The target is a bacterial cytoplasmic protein with this sequence: MAQNEQFDFKVDTDNLYREDAITDLKVASIRRMIPVGADGKDDPGRAPVFYGHTQIMTPQGPLPLQAKLAANNLGEAIEAFPKAMEQEMAQMVQQIRKMQEEEQQKKQRDDSRIIVPGR

The starting design is a minibinder of 69 residues: QSWFERIANSQLRFLRRLARAMAREGGLSPEERERKRKAAIELLKNQAKKWEGVNARASRAYRNAADDL

Folding the sequences together gives this model.
């Protein structure tokens, strides 16, 4: 849902890509972004971009993960995929734990029971 | 709806489920509630930044969710 002042439907012809979807039908979804010009031909002045996606099961259901893959071709993207997903998982879990601070708050509350009022 | 947008919406659904589960615990002080709200905003803004320059609609979805908290 758009919340901006107004829509701009103009195509950004300096930022066009052909998108490929590649999957192993099991764990990996890889999006390959191949730069193109307005004529639809490959743009050799820009490098391809790769993104990976997977999901992990948690007590709250599936948690999607995605990350940019450090790669110049599909072979490199496939090699980079496991570590990129592990790193994204670690970051997301850390941020989720911040949201769940109840365990840290319990420890802080127990410690603060000893602290006398005042500055 | 693009691939990036679909994944962003899936993550937002997960975070909403997590938030509902946390709210059902009850007994949170106003101070605890504010800390959890700020942590959620931080997470959403980090996601919006990841998508900045990649997919404007996905980035905006995260930013709008953060603004609604």
């Amino acid at each position: 849902m758009a919340q901006n002042e107004q829509f701009d439907f103009k195509v950004d012809t300096d930022n066009l890509y052909r998108e490929d979807a590649i999957t192993d039908l099991k764990v990996a979804s890889i999006r390959r972004m191949i730069p193109v010009g307005a004529d639809g031909k490959d743009d050799p002045g820009r490098a391809p971009v790769f993104y990976g996606h997977t999901q992990i099961m948690t007590p709250q259901g599936p948690l999607p993960l995605q990350a940019k893959l450090a790669a110049n071709n599909l072979g490199e993207a496939i090699e980079a995929f496991p570590k990129a997903m592990e790193q994204e998982m670690a970051q997301m879990v850390q941020q989720i734990r911040k949201m769940q601070e109840e365990e840290q708050q319990k420890k802080q509350r127990d410690d603060s029971r000893i602290i006398v009022p005042g500055r | 709806q693009s691939w990036f947008e679909r994944i962003a919406n899936s993550q937002l659904r997960f975070l909403r489920r997590l938030a509902r589960a946390m709210a059902r615990e009850g007994g949170l002080s106003p101070e605890e509630r504010e800390r959890k709200r700020k942590a959620a905003i931080e997470l959403l803004k980090n996601q919006a930044k990841k998508w900045e320059g990649v997919n404007a609609r996905a980035s905006r979805a995260y930013r709008n969710a953060a603004d609604d908290l």

The site spans target strands carrying R31, Y51, H53 and Q66, a loop around Q60, and a helix that includes E88, M92, Q95, I96 and M99. The binder's first helix lays W3, F4 and I7 on the strands and brings F14, R17 and L18 to the loop. Its second helix meets the target helix through residues including A39, L43 and K50. All structures and binding effects described here are computed, and none is measured. Each candidate makes one swap in the incumbent, the best design so far.

What happens when L43N puts a small amide in the binder's second helix?

The predicted effect is negative, and the starting design remains the incumbent. L43 rests against target Q95, whereas asparagine hydrogen-bonds to it. The pose also shifts, and binder F14 loses contact with target Q60 and G61. The new hydrogen bond appears to be a poor trade for leucine's nonpolar packing.

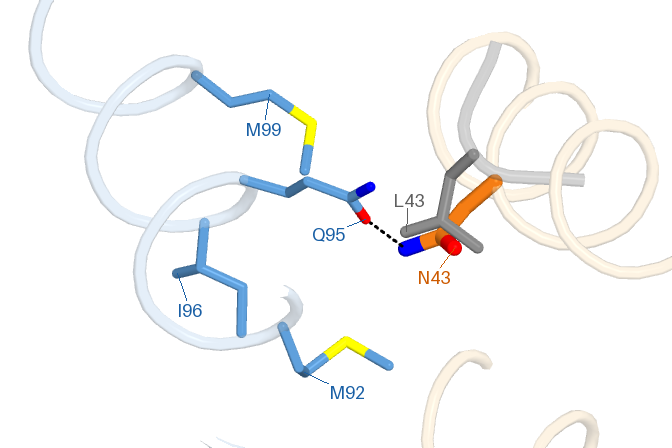
L43N is shown with the old side chain in gray, the new one in orange, and target M92, Q95, I96 and M99 in blue. Throughout, dashed lines are the polar contacts of just the one model drawn; the text goes by what most predictions agree on, which may be fewer bonds.

How does W3Y, a smaller aromatic near the start of the first helix, fare?

It is predicted to stabilize the complex and becomes the incumbent. Tryptophan touches target R31, Y51 and H53, while tyrosine keeps only R31. Elsewhere, binder Q47 gains a hydrogen bond to target E88, and binder W51 reaches target A67. The local contacts do not explain the gain, but the smaller ring may let the second helix settle better.

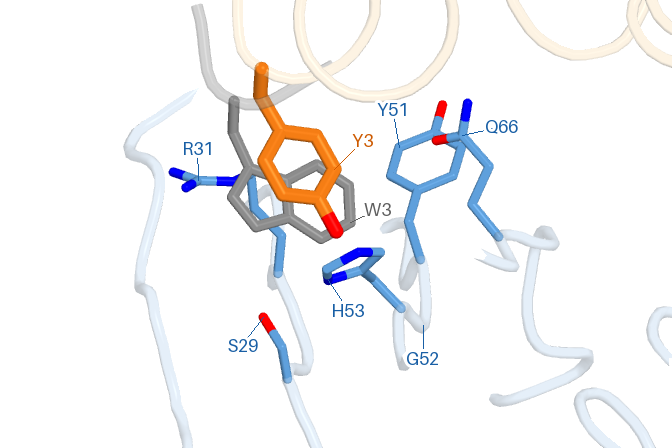
W3Y is shown with target S29, R31, Y51, H53 and Q66.

What does reversing a charge at the other end of that helix, with E25R, do?

The swap is computed to be favorable and is carried forward. E25 has no stable contact with the target, and arginine only grazes target Q60. A change in overall charge or in the binder's own stability could contribute, though the contacts leave the cause open.

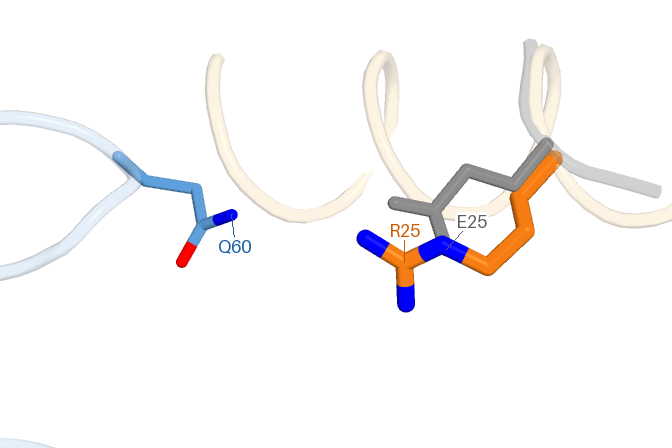
E25R appears beside target Q60.

Does W51F, which shrinks an aromatic side chain in the second helix, change the prediction?

The predicted effect is about neutral, so the incumbent keeps tryptophan. Binder W51 lies against target Y51, Q66 and A67, and phenylalanine retains Y51 and Q66. A plain benzene ring seems to supply most of the useful packing here.

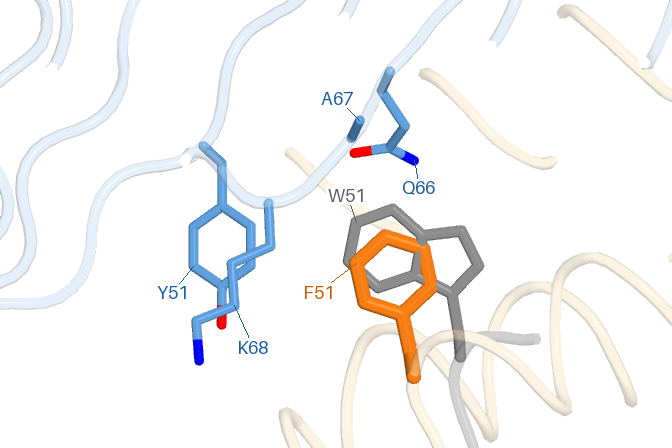
W51F is drawn with target Y51, Q66, A67 and K68.

What comes of adding bulk to the middle of the first helix with L15W?

Computed binding is essentially unchanged, and the swap is not kept. L15 has no consistent target partner, while tryptophan reaches target M92, Q95, I96 and M99. However, binder A39 loses target M99, binder F14 loses target Q60, and binder N46 gives up a hydrogen bond to target Q95. The new contacts may simply replace existing ones of similar worth.

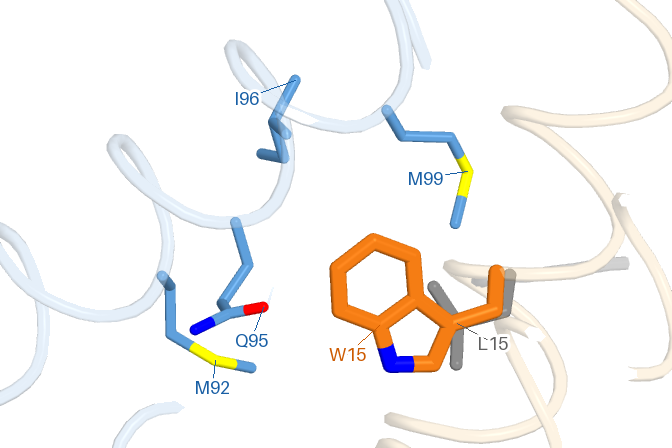
L15W is shown with target M92, Q95, I96 and M99.

How does S10K, a longer and positively charged residue in the first helix, compare?

It is predicted to make little difference, and the incumbent stands. Serine and lysine both lean on target P64, and lysine's charge finds no partner. The contact probably depends little on the far end of the side chain.

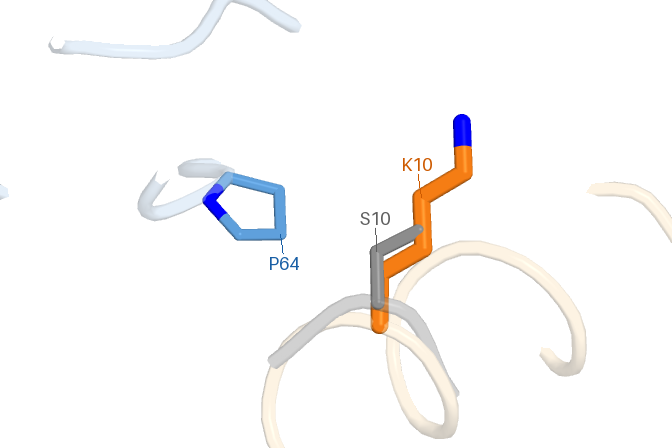
S10K appears next to target P64.

What follows when Q11F exchanges an amide in the first helix for an aromatic ring?

The predicted effect is positive, and this candidate becomes the incumbent. Glutamine hydrogen-bonds to the backbone of target P64 and touches P64 and M92. Phenylalanine gives up the bond, keeps both packing partners and adds target L63, while binder F4 regains target M33. L63, P64 and M92 are all nonpolar, so covering them with a ring plausibly outweighs the lost hydrogen bonds, including those from binder N46 and Q47.

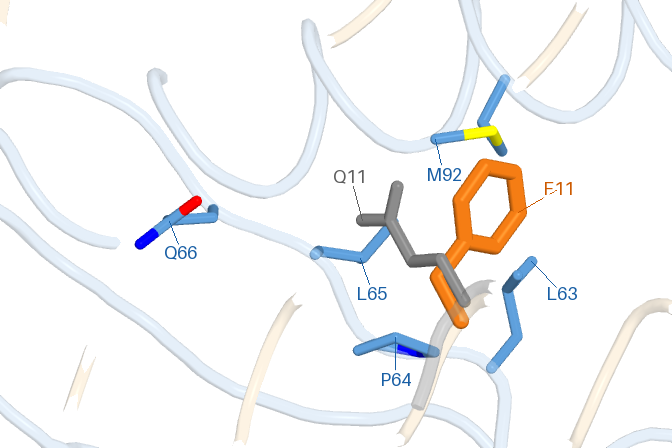
Q11F is drawn with target L63, P64, L65, Q66 and M92.

What is the effect of I7H, where the first helix crosses the target strands?

It is computed to be strongly unfavorable and is dropped. I7 nestles against target H53 and Q66. With histidine, the binder cannot be placed reliably, so there are no new contacts to interpret. A flat, polar ring may be a poor substitute for a branched hydrocarbon in this space.

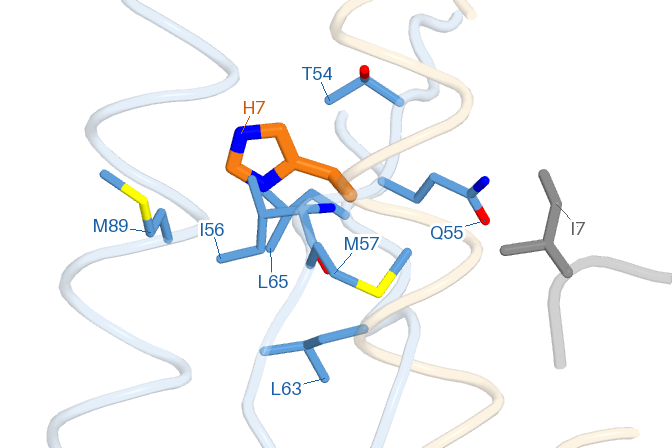
I7H, overlaid on the earlier design's pose, is shown with target residues including Q55, I56, M57, L63 and L65.

How does the complex respond to K50N, a shorter, uncharged residue in the second helix?

The swap is predicted to destabilize it greatly, so lysine stays. K50 forms a salt bridge with target E88 and a hydrogen bond with target Q91. The candidate yields no trustworthy pose. Asparagine lacks both the charge and the reach of lysine, which suggests that these polar contacts help anchor the helix.

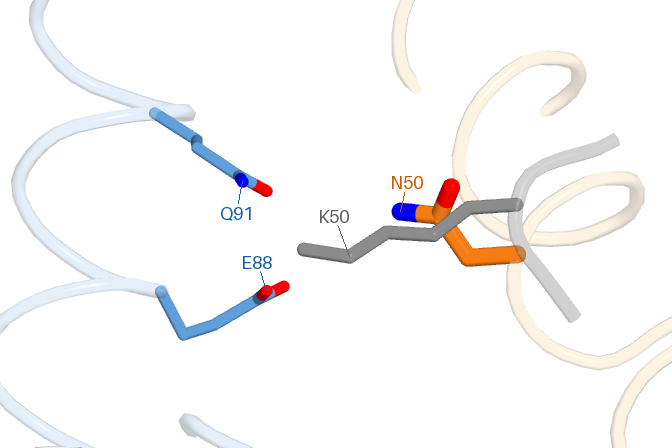
K50N appears with target E88 and Q91.

What about W51Y, which places a hydroxyl-bearing ring in the second helix?

The predicted effect is large and negative, and the incumbent is unchanged. The new tyrosine still touches target Q66 and hydrogen-bonds to its backbone and to target E88, but the packing against target Y51 and A67 is gone. Binder F11 also loses target P64, and binder F14 loses target Q60. Since phenylalanine is tolerated here, the hydroxyl is the likely cause, perhaps satisfying its hydrogen bonds at the expense of the wider fit.

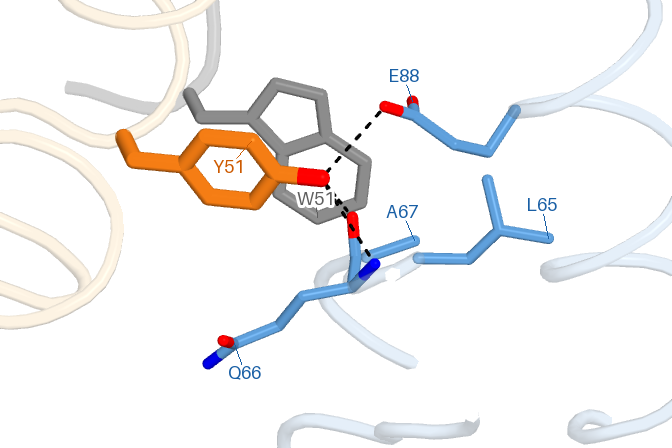
W51Y is shown with target L65, Q66, A67 and E88, the old binder overlaid on the new pose.

What happens when L18K brings a positive charge to the first helix beside the target loop?

This candidate is computed to be highly unfavorable and is set aside. L18 sits against target Q60, whereas the lysine variant has no dependable binding arrangement. With nonpolar target I96 and M99 nearby, the cost of partly burying a charge is one possible reason.

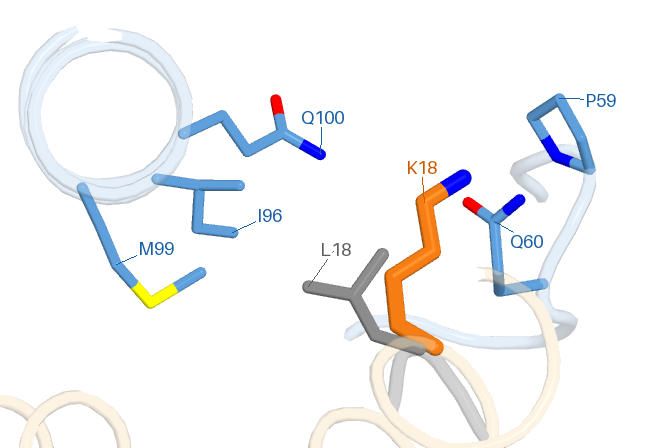
L18K, overlaid on the earlier design's pose, is drawn with target P59, Q60, I96, M99 and Q100.

How does R35Y, trading a charge for a ring early in the second helix, turn out?

The computed result is roughly even, and arginine is retained. Its salt bridge to target E103 gives way to tyrosine's hydrogen bond and packing with target E102, while binder R57 loses a salt bridge to target E19. This acidic stretch of the target helix seems to accept either kind of partner.

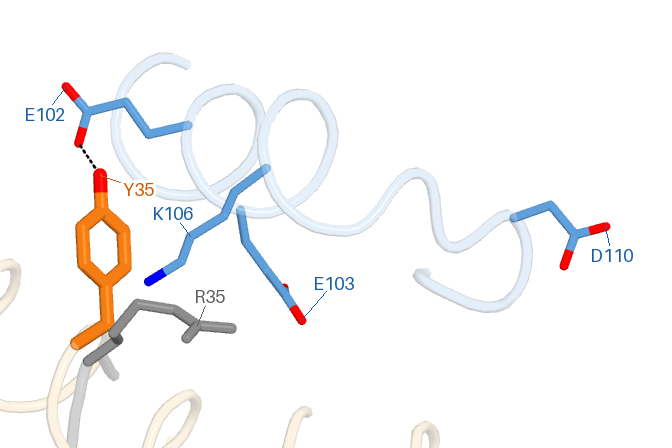
R35Y appears with target E102, E103, K106 and D110.

What does a flexible amide do in the first helix when the swap is I7Q?

It is predicted to destabilize the complex, so isoleucine remains. Glutamine preserves the packing against target H53 and Q66 and adds a hydrogen bond to H53, but binder F4 loses target M33. Both polar replacements at position 7 fall short, pointing to a preference for a nonpolar side chain. Glutamine's flexibility may explain why it costs less than histidine.

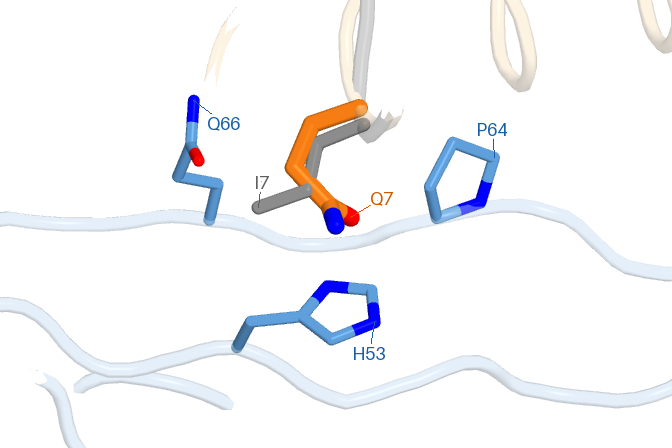
I7Q is drawn with target H53, P64 and Q66.

How does L43Y, a larger side chain facing the target helix, fare?

Its predicted effect is strongly negative, and it is not carried forward. In the incumbent, leucine contacts target Q95 and M99. Tyrosine keeps Q95 but exchanges M99 for M92, and the salt bridge from binder R35 to target E103 disappears. Together with L43N, this suggests that the position suits a medium-sized aliphatic residue.

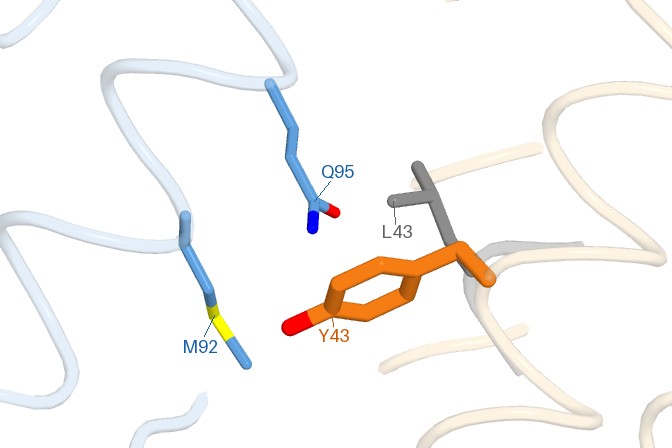
L43Y is shown with target M92 and Q95, the old binder overlaid on the new pose.

What results from lengthening a side chain late in the first helix with A21M?

Predicted stability stays about level, and the incumbent holds. Alanine just brushes target Q60, and methionine makes only glancing contact with target Q60 and Q100. The position is probably too peripheral for the extra length to matter.

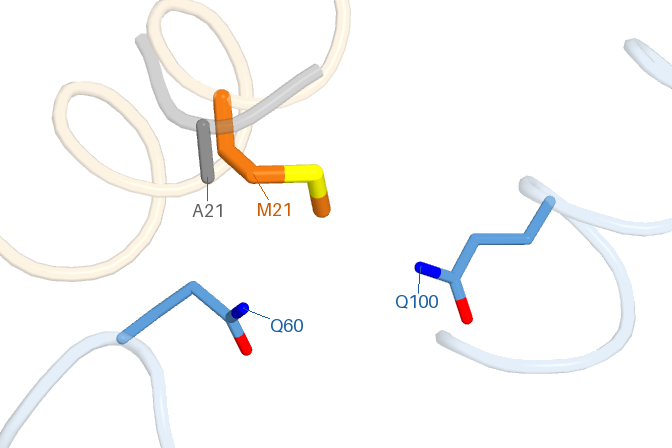
A21M appears beside target Q60 and Q100.

What happens when L18P puts a proline in the first helix?

The swap is computed to be unfavorable, and leucine is kept. Its contact with target Q60 vanishes, with nothing lasting in its place. Binder R17 also loses its hydrogen bond to the backbone of target P62, and binder R35 its salt bridge to target E103. Proline lacks the backbone NH that a helix uses, so local distortion may add to the loss of leucine's packing.

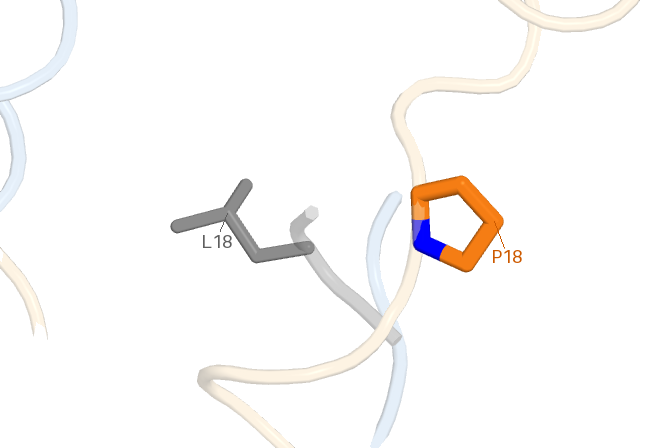
L18P is shown with the old binder overlaid on the new pose and no target residue near enough to draw.

And what does adding a hydroxyl to the first helix with A21S do?

The predicted effect is close to neutral, and alanine stays. Serine, like alanine, only skims target Q60, while binder R35 moves from target E103 to K107. As with methionine, position 21 seems to contribute little to the interface.

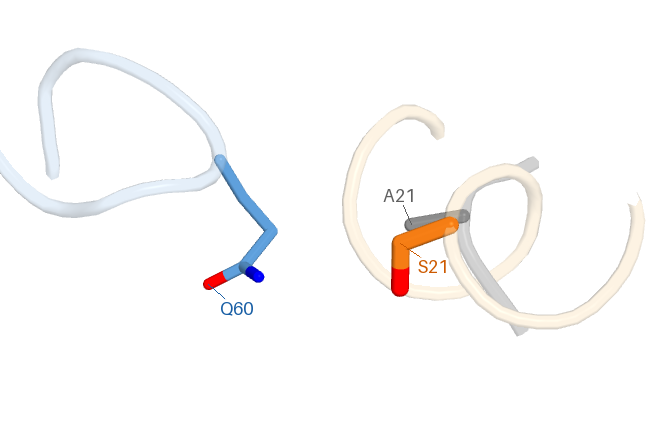
A21S is drawn with target Q60.

The best design overall carries W3Y, E25R and Q11F. It is predicted to form a far more favorable complex than the starting design, and its interface is modelled with confidence. Its sequence is: QSYFERIANSFLRFLRRLARAMARRGGLSPEERERKRKAAIELLKNQAKKWEGVNARASRAYRNAADDL

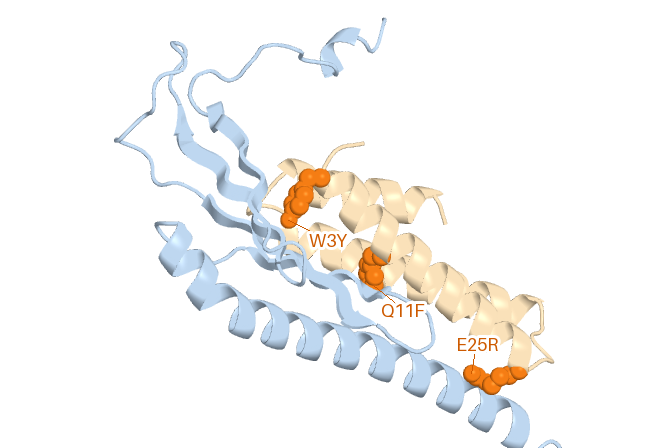
The whole final complex shows the target in pale blue and the binder in pale orange, with side chains that differ from the start as orange spheres.

Against this target, the predictions favor a largely nonpolar face on the binder's first helix. That means an aromatic ring at position 11 over target L63, P64 and M92, isoleucine at 7 against target H53 and Q66, and leucine at 18 beside target Q60. Tyrosine is preferred to tryptophan at 3, and arginine to glutamate at 25, for less clear reasons. Binder F4 and F14 add packing and R17 hydrogen-bonds to the target backbone, although no swap tests them.

On the second helix, the predictions favor leucine at 43 against target Q95 and M99, a long positive side chain such as lysine at 50 for target E88 and Q91, and tryptophan or phenylalanine at 51. Binder positions 10, 15, 21 and 35 tolerate the swaps tried without gaining from them. The computed results argue against polar residues at 7, asparagine or tyrosine at 43, lysine or proline at 18, a short neutral residue at 50, and tyrosine at 51. At 7, 43 and 51, a new hydrogen bond is not predicted to make up for replacing a well-fitted hydrophobic side chain.